# A minibinder against aspartate carbamoyltransferase, swap by swap

The surface this binder covers on aspartate carbamoyltransferase from Actinomycetota is formed by a helix near the N-terminus, the loop after it, and the C-terminal end of the chain. It is a largely hydrophobic patch edged with charges.

Target sequence: MILRNILDIDELNKTQILKIIESTGYFKEVLERDLKKVPALRGKTIVNIFYEPSTRTRTSFELAAKRLSADVLNFSPSSSSLKKGETELDTIRTILAMKADLAVIRHKDSGFVKYISENINIPVINAGDGKHAHPTQALLDLFTIYNHFKSLEKIKIAIVGDILNSRVARSDMLLFKKMDFDVSTVSPSMLLPEDMGYFNTVNFNCIDDIVEQYDVIYMLRMQFERQNKKFYPSVREYNRFFSMNLQRFGRMKKGALLMHPGPVNRGIEIDGRILDMEDDHHERIKISEQVENGVAVRMALLHYLLSNQ

Starting binder, 66 residues: REERLRRYYRRMKRAFRRGDEARRFRIMWELFEDMNDSVDNLIAAMKVVIKFFKWAKRERRRRARQ

Predicted starting complex, target first:
Amino acid sequence: MILRNILDIDELNKTQILKIIESTGYFKEVLERDLKKVPALRGKTIVNIFYEPSTRTRTSFELAAKRLSADVLNFSPSSSSLKKGETELDTIRTILAMKADLAVIRHKDSGFVKYISENINIPVINAGDGKHAHPTQALLDLFTIYNHFKSLEKIKIAIVGDILNSRVARSDMLLFKKMDFDVSTVSPSMLLPEDMGYFNTVNFNCIDDIVEQYDVIYMLRMQFERQNKKFYPSVREYNRFFSMNLQRFGRMKKGALLMHPGPVNRGIEIDGRILDMEDDHHERIKISEQVENGVAVRMALLHYLLSNQ
Amino acid sequence: REERLRRYYRRMKRAFRRGDEARRFRIMWELFEDMNDSVDNLIAAMKVVIKFFKWAKRERRRRARQ
């Protein structure tokens, strides 16, 4: 089966996922040995089209493309409410007239990246669309877990926080279900999607119920400043039940990982003192490693889509 | 393919023994350009480069003991 796009985790089968993970591992090892570039995509042009700003993800894709010796162009087009649909497509077609070979697209609207992919003739990678999908984040998270445990058997994962509004949580849960991981959520009930039955997961109302028994504790970013307070818990209530503090960190299972997709809201979902000790606890705190692995996974994805499968 | 990979590996070792860093790097570049047409071929090329780096590390230690 030929994979044309990376739009959502649903489109990947397990064979494709494992091949991407394998390729990622070799890219990571080669780059660690003073070979900073590979000419695998020389003569190719990658276009990053970010309607929704994200310095972190855009830079990761830019570095990945450069390390494959591809040309990279970055666009941050205006997403005016008056230019919806066909106008945005015309803008993308104008950009593609510059001979782009692959487009990386981020947009605030769910389904927009899929719409564009159906209307252009080059591969598309979804770099995030609304609350729907963040597939490359999920893949880098899977690689980080696999690289640490050297096994995908019987991994227990707790995803903590705002499940309802997180494209990261959705993509992680989809991918982890494909990998047969044992996934639970730790979330206020108001922040759970209505159809959690698909994932066959158990929800807990306090991180203390899972902290000693789980292999991976995956903290989601909490954006109290950007949410309607009517539908969001207070920071004090959240901290009491759901934050990773020093006491909870000390109770984590031996060998367990603390992960976060970044950027962390210090003192909200994770105590800043935990973040400050990452260099001394790199076997437990994987947040910086997730960023590093993101570049390698995105290199593997760019090459996968532009080579013979 | 296997013969081409072995040939690249031998060429890299020879360049290393001669101390010709520029030539060694060009050979690695050629290997990747030759093998970038599929995921499997690129993985094979990366394996050869990793094998070379491991060999080069052992070779440096061997020379340091003599």

The binder's second helix lies along the target loop at Leu35, Val38 and Pro39, its third helix covers target Tyr26, Phe27 and Val30, and the connecting loop reaches target Asn308. All structures and binding effects here are computed, not measured. Each round modifies the best design so far, initially the starting binder.

## Round 1: p.Ile50Phe

Binder Ile50, on the third helix, rests against target Tyr26, Glu29 and Val30. With phenylalanine there, predicted affinity is sharply down. The variant cannot be placed reliably on the target, perhaps because the ring is too bulky, and the swap is dropped.

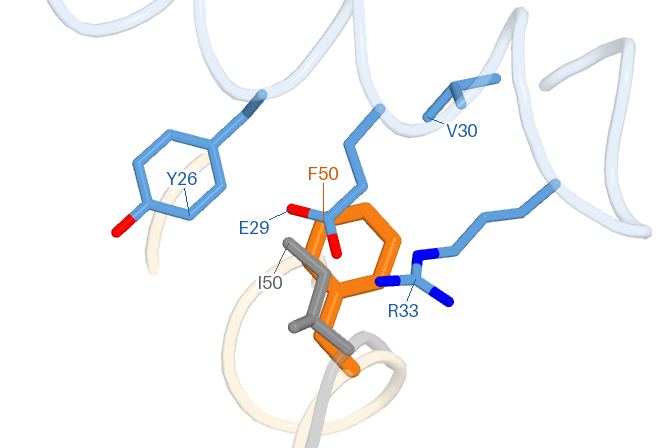
The p.Ile50Phe swap, old side chain gray and new one orange, with target Tyr26, Glu29, Val30 and Arg33 in blue. In every panel, a dashed line is a polar contact in that particular model; the text follows the consensus of the predictions, so the two can differ.

## Round 2: p.Ile43Leu

Binder Ile43 sits against Glu22, Ser23 and Tyr26 of the target helix. The predicted outcome for leucine, against the best design so far, is a large loss. No convincing bound arrangement emerges. Since the two residues are isomers, shape probably matters here beyond hydrophobicity. Isoleucine stays.

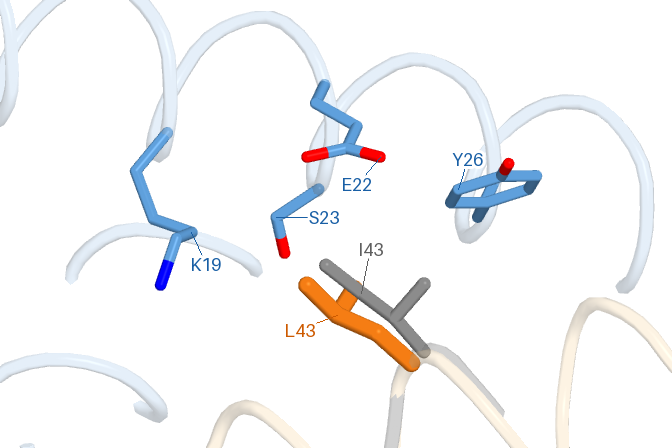
The p.Ile43Leu swap beside target Lys19, Glu22, Ser23 and Tyr26.

## Round 3: p.Asp37His + p.Met46Tyr

Binder Asp37, in the loop, hydrogen-bonds through its backbone to target Asn308, while binder Met46 nestles among target Tyr26, Phe27 and Val30. The variant is predicted to be strongly affinity-lowering and is set aside. Its placement is uncertain. A rigid tyrosine may not fit where methionine did, though the two swaps are not separated.

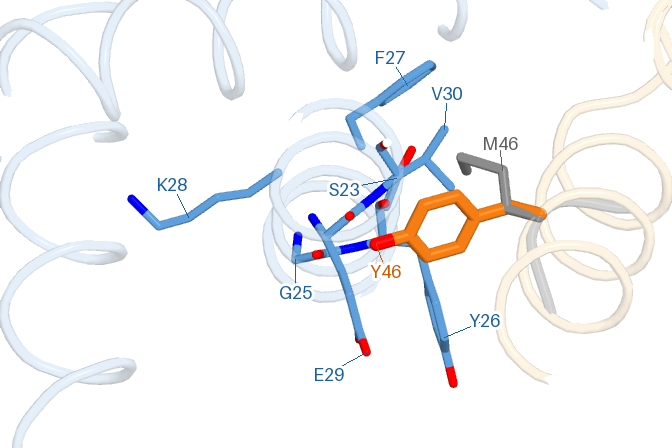
The p.Met46Tyr swap, overlaid on the earlier design's pose, with target Tyr26, Phe27, Val30 and their neighbours.

## Round 4: p.Ile43Phe

An aromatic ring now replaces binder Ile43, next to target Glu22, Ser23 and Tyr26. In the prediction, this seems to hurt binding badly. Again there is no trustworthy complex. Neither an isomer nor a larger residue substitutes, suggesting a close fit for isoleucine, which is kept.

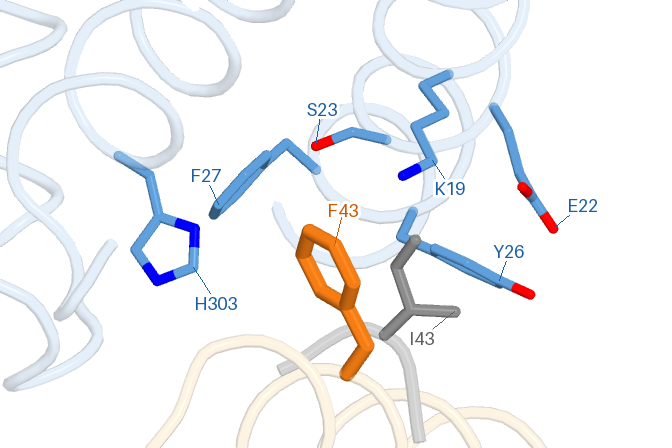
The p.Ile43Phe swap among target Lys19, Glu22, Ser23, Tyr26, Phe27 and His303.

## Round 5: p.Phe32Glu + p.Asp37Ser

Binder Phe32, on the second helix, covers target Leu35, Val38 and Pro39, and binder Asp37 bonds to target Asn308. Think of the pair as a predicted downgrade, not carried forward. Serine keeps the backbone bonds, while glutamate gains a salt bridge to target Arg33 but leaves Leu35. The charge pair probably cannot repay the lost hydrophobic cover.

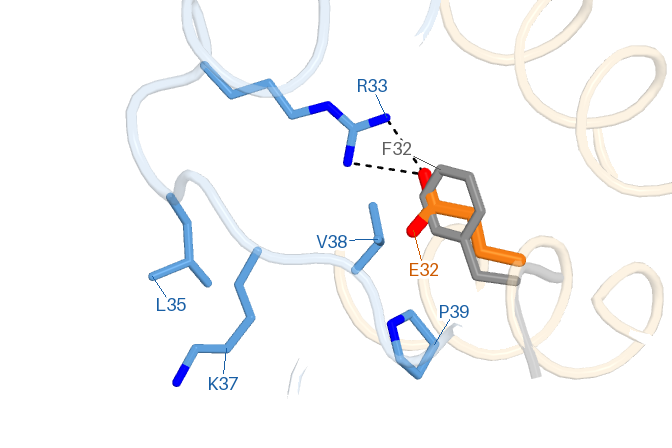
The p.Phe32Glu swap with target Arg33, Leu35, Lys37, Val38 and Pro39.

## Round 6: p.Phe32Val + p.Lys47Trp

Binder Phe32 spans target Leu35, Val38 and Pro39; binder Lys47, on the third helix, leans on target Tyr26. Modelled affinity is down, so neither swap stays. Tryptophan still meets Tyr26, but valine reaches only Pro39. This too suggests a need for hydrophobic bulk at binder position 32, although tryptophan may share the blame.

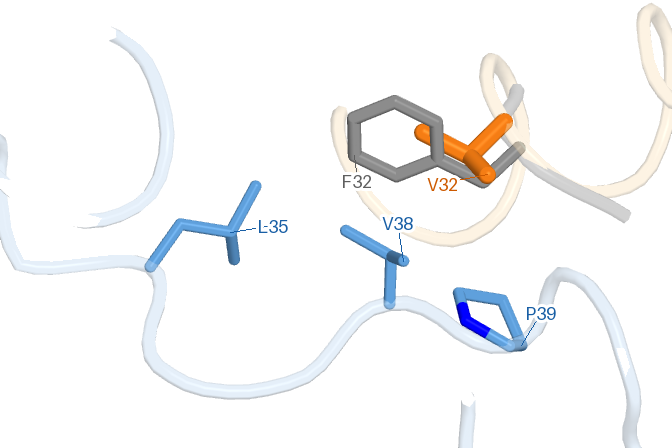
The p.Phe32Val swap facing target Leu35, Val38 and Pro39.

## Round 7: p.Phe25Glu

Binder Phe25, on the second helix, only grazes target Leu35. The computed outcome is a large gain, and the variant becomes the best design so far. Glutamate makes no lasting target contact, so contacts do not explain this. Replacing a little-used hydrophobic ring with an acid may suit so arginine-rich a binder.

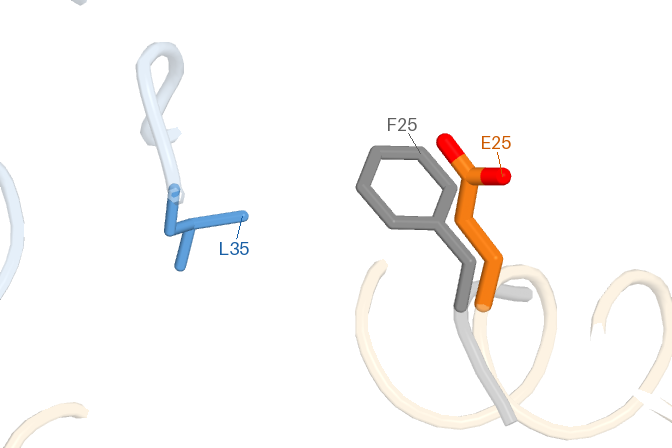
The p.Phe25Glu swap near target Leu35.

## Round 8: p.Trp29Asp + p.Val39Ile

Binder Trp29 lies over target Lys37 and Pro39, and binder Val39, opening the third helix, touches target Lys19 and Tyr304. The variant is modelled as strongly affinity-lowering and is discarded. Isoleucine adds a contact with target Ser23, but aspartate hardly reaches target Pro39 and Arg42. Losing the broad indole is the likelier cause, though neither swap is tested alone.

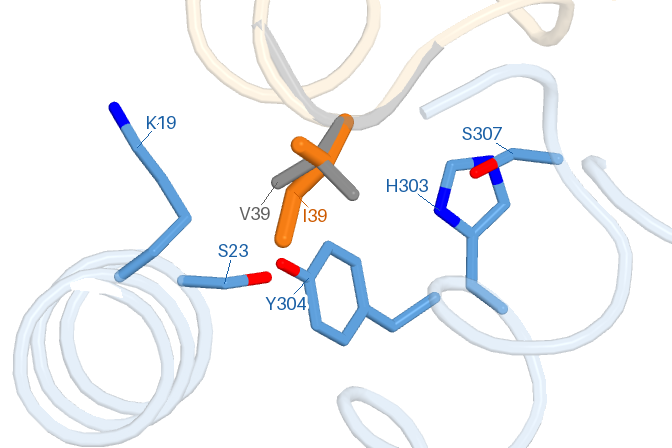
The p.Val39Ile swap with target Lys19, Ser23, His303, Tyr304 and Ser307.

## Round 9: p.Met46Ile

Binder Met46 occupies the space between target Tyr26, Phe27 and Val30. Isoleucine seems to hurt predicted binding severely, so methionine remains. No dependable binding mode appears. Together with the tyrosine variant, this suggests that the site prefers a flexible, unbranched chain.

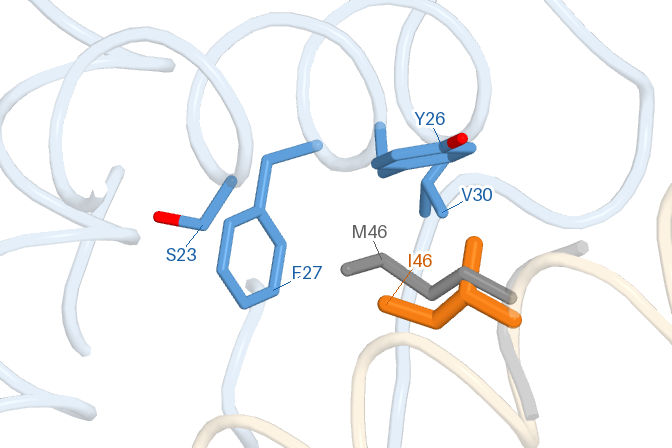
The p.Met46Ile swap against target Ser23, Tyr26, Phe27 and Val30.

## Round 10: p.Asp37Leu

Binder Asp37, hydrogen-bonded to target Asn308, now changes alone. Think of this as neutral for predicted binding; it is not adopted. Leucine keeps the backbone-to-backbone bond, which probably explains why the side chain matters little.

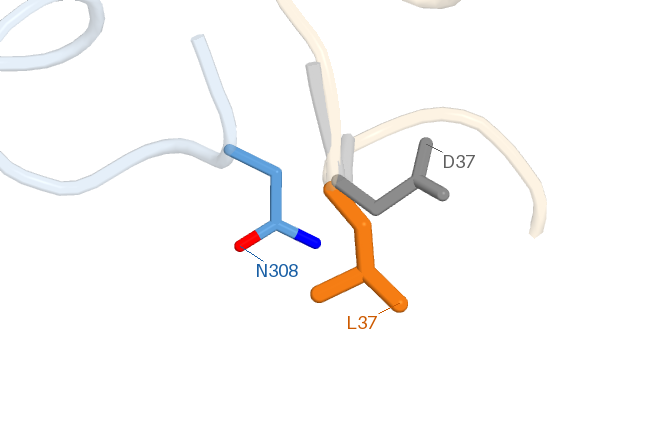
The p.Asp37Leu swap next to target Asn308.

## Round 11: p.Ser38His + p.Lys54Glu

Binder Ser38, in the loop, brushes target His303, Ser307 and Asn308. Binder Lys54, on the third helix, pairs with target Glu29 but sits near the positive Arg33. Predicted affinity is essentially flat, and neither swap is kept. Histidine contacts target Asn308 and Gln309. Glutamate pairs with Arg33 but faces Glu29, plausibly trading one attraction and repulsion for another.

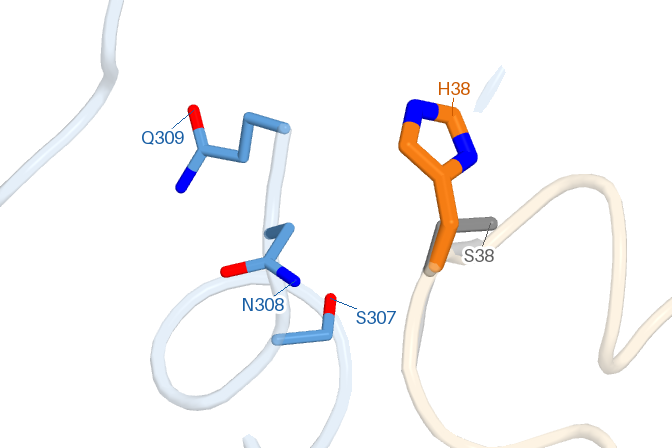
The p.Ser38His swap beside target Ser307, Asn308 and Gln309.

## Round 12: p.Leu42Phe

Binder Leu42, on the third helix, points between target Phe27, Ala40 and His303. Against the best design so far, the predicted outcome is a gain, and the swap is carried forward. Phenylalanine keeps those partners and adds target Val38, apparently filling the hollow better. The backbone-to-backbone bond with target Asn308 shifts from binder Asp37 to Val39.

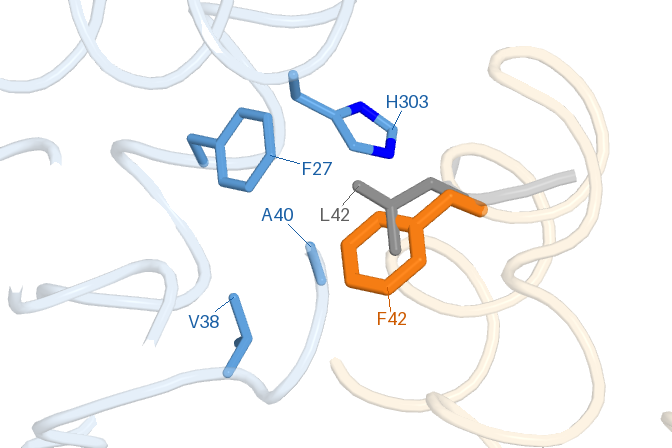
The p.Leu42Phe swap among target Phe27, Val38, Ala40 and His303.

## Round 13: p.Phe53Asp

Binder Phe53, further along the third helix, lies against target Arg33. The variant is predicted to be affinity-preserving and does not displace the best design so far. Aspartate forms a salt bridge with Arg33, perhaps offset by losses elsewhere, including binder Met28's contact with target Leu35 and binder Lys54's bridge to target Glu29.

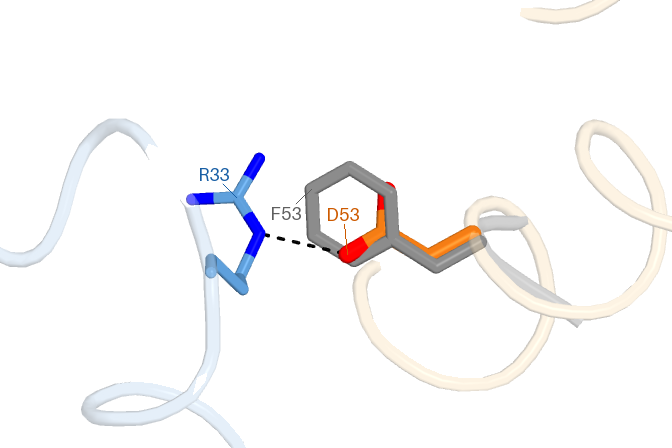
The p.Phe53Asp swap with target Arg33.

## Round 14: p.Met28Ala + p.Phe53Asp

Binder Met28, on the second helix, touches target Leu35, and binder Phe53 touches target Arg33. The pair seems to help modelled binding, and both swaps are kept. Aspartate bridges to Arg33, and binder Glu25 now does too, while also contacting Leu35. Since aspartate alone is neutral, alanine makes the difference in this background, possibly by clearing room for Glu25.

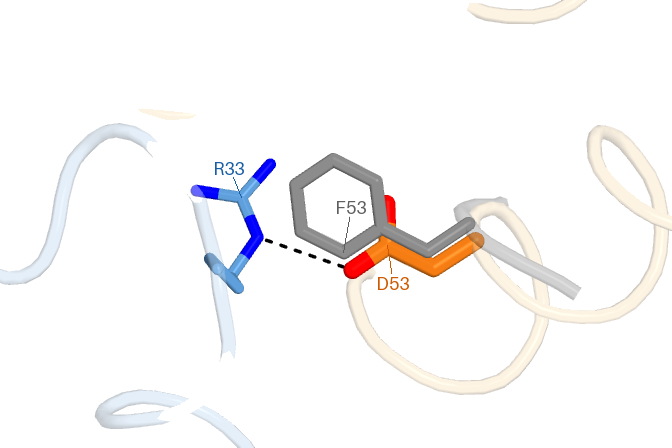
The p.Phe53Asp swap of this pair, beside target Arg33.

## Round 15: p.Arg1Met

Binder Arg1, at the N-terminus, has no persistent partner on the target. Think of the swap as neutral in the prediction; it is left behind. Methionine finds no partner either, presumably being too far from the interface.

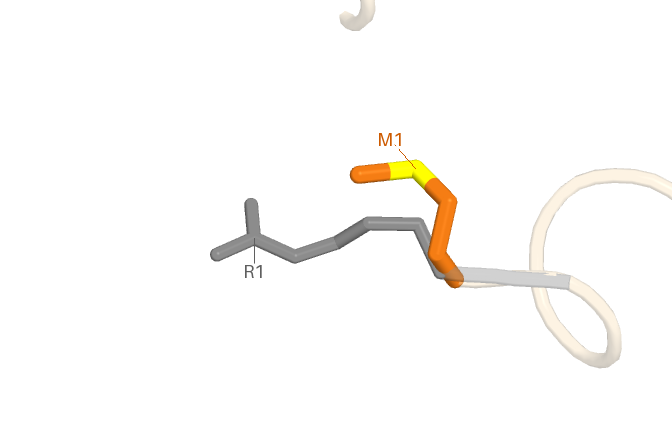
The p.Arg1Met swap, with no target residue close enough to draw.

## Round 16: p.Val49Met

Binder Val49, on the third helix, now rests against target Arg33. With methionine, computed affinity is down, so valine stays. The Arg33 contact survives, but binder Lys54 loses its bridge to target Glu29. The longer chain may disturb this charged edge.

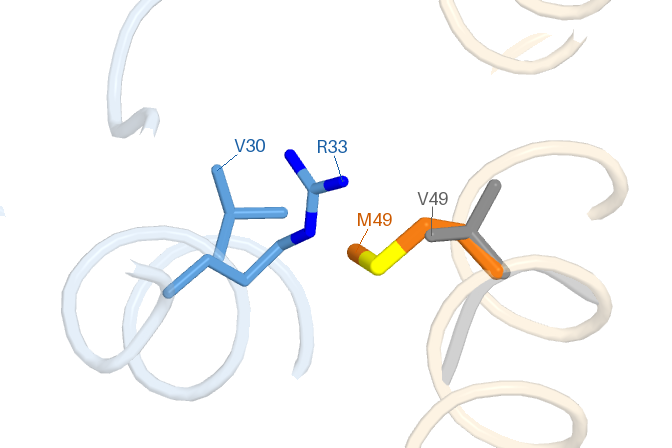
The p.Val49Met swap near target Val30 and Arg33.

## Round 17: p.Trp29Ser + p.Glu33Gln

Binder Trp29 covers target Lys37, Val38 and Pro39, while binder Glu33, a turn along, touches Pro39 and pairs with target Arg42. The predicted outcome is a large loss, and both swaps are dropped. Serine only skims Pro39; glutamine keeps its Pro39 contact but loses the salt bridge. Both changes could contribute.

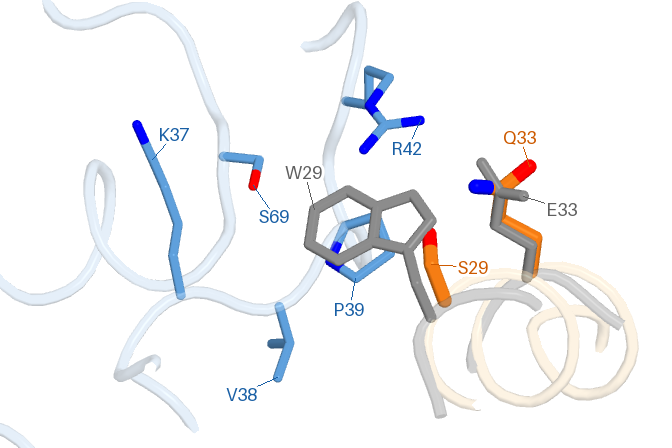
The p.Trp29Ser + p.Glu33Gln swaps with target Lys37, Val38, Pro39, Arg42 and Ser69.

## The best design and what the target wants

The best design overall, from round 14, carries p.Phe25Glu + p.Met28Ala + p.Leu42Phe + p.Phe53Asp and is predicted to bind far better than the start.

Final sequence: REERLRRYYRRMKRAFRRGDEARRERIAWELFEDMNDSVDNFIAAMKVVIKFDKWAKRERRRRARQ

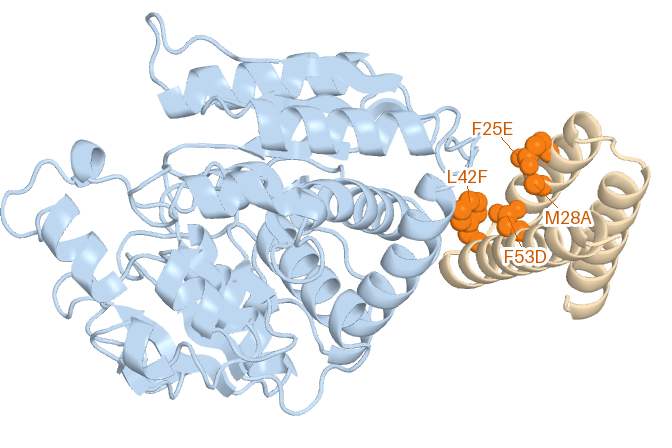
The final complex, target pale blue and binder pale orange, with side chains that differ from the start as orange spheres.

The predictions favor a closely fitted hydrophobic face over target Tyr26 and Phe27, made of binder Phe42, Ile43, Met46 and Ile50. Position 42 benefits from a ring, whereas every variant with a ring or altered branching at the other three fares far worse. Over target Val38 and Pro39 they favor broad aromatics, binder Trp29 and Phe32, although that evidence comes from paired swaps.

Around the rim, the favored design supplies complementary charges: binder Glu25 and Asp53 for target Arg33, binder Glu33 for target Arg42, binder Asp40 for target Lys19, and binder Lys54 for target Glu29. Binder position 37 works through its backbone and tolerates leucine. For predicted binding, keep binder positions 28 and 49 small, avoid a greasy ring at 25, and avoid trading the aromatic cover of the target loop for short or charged side chains.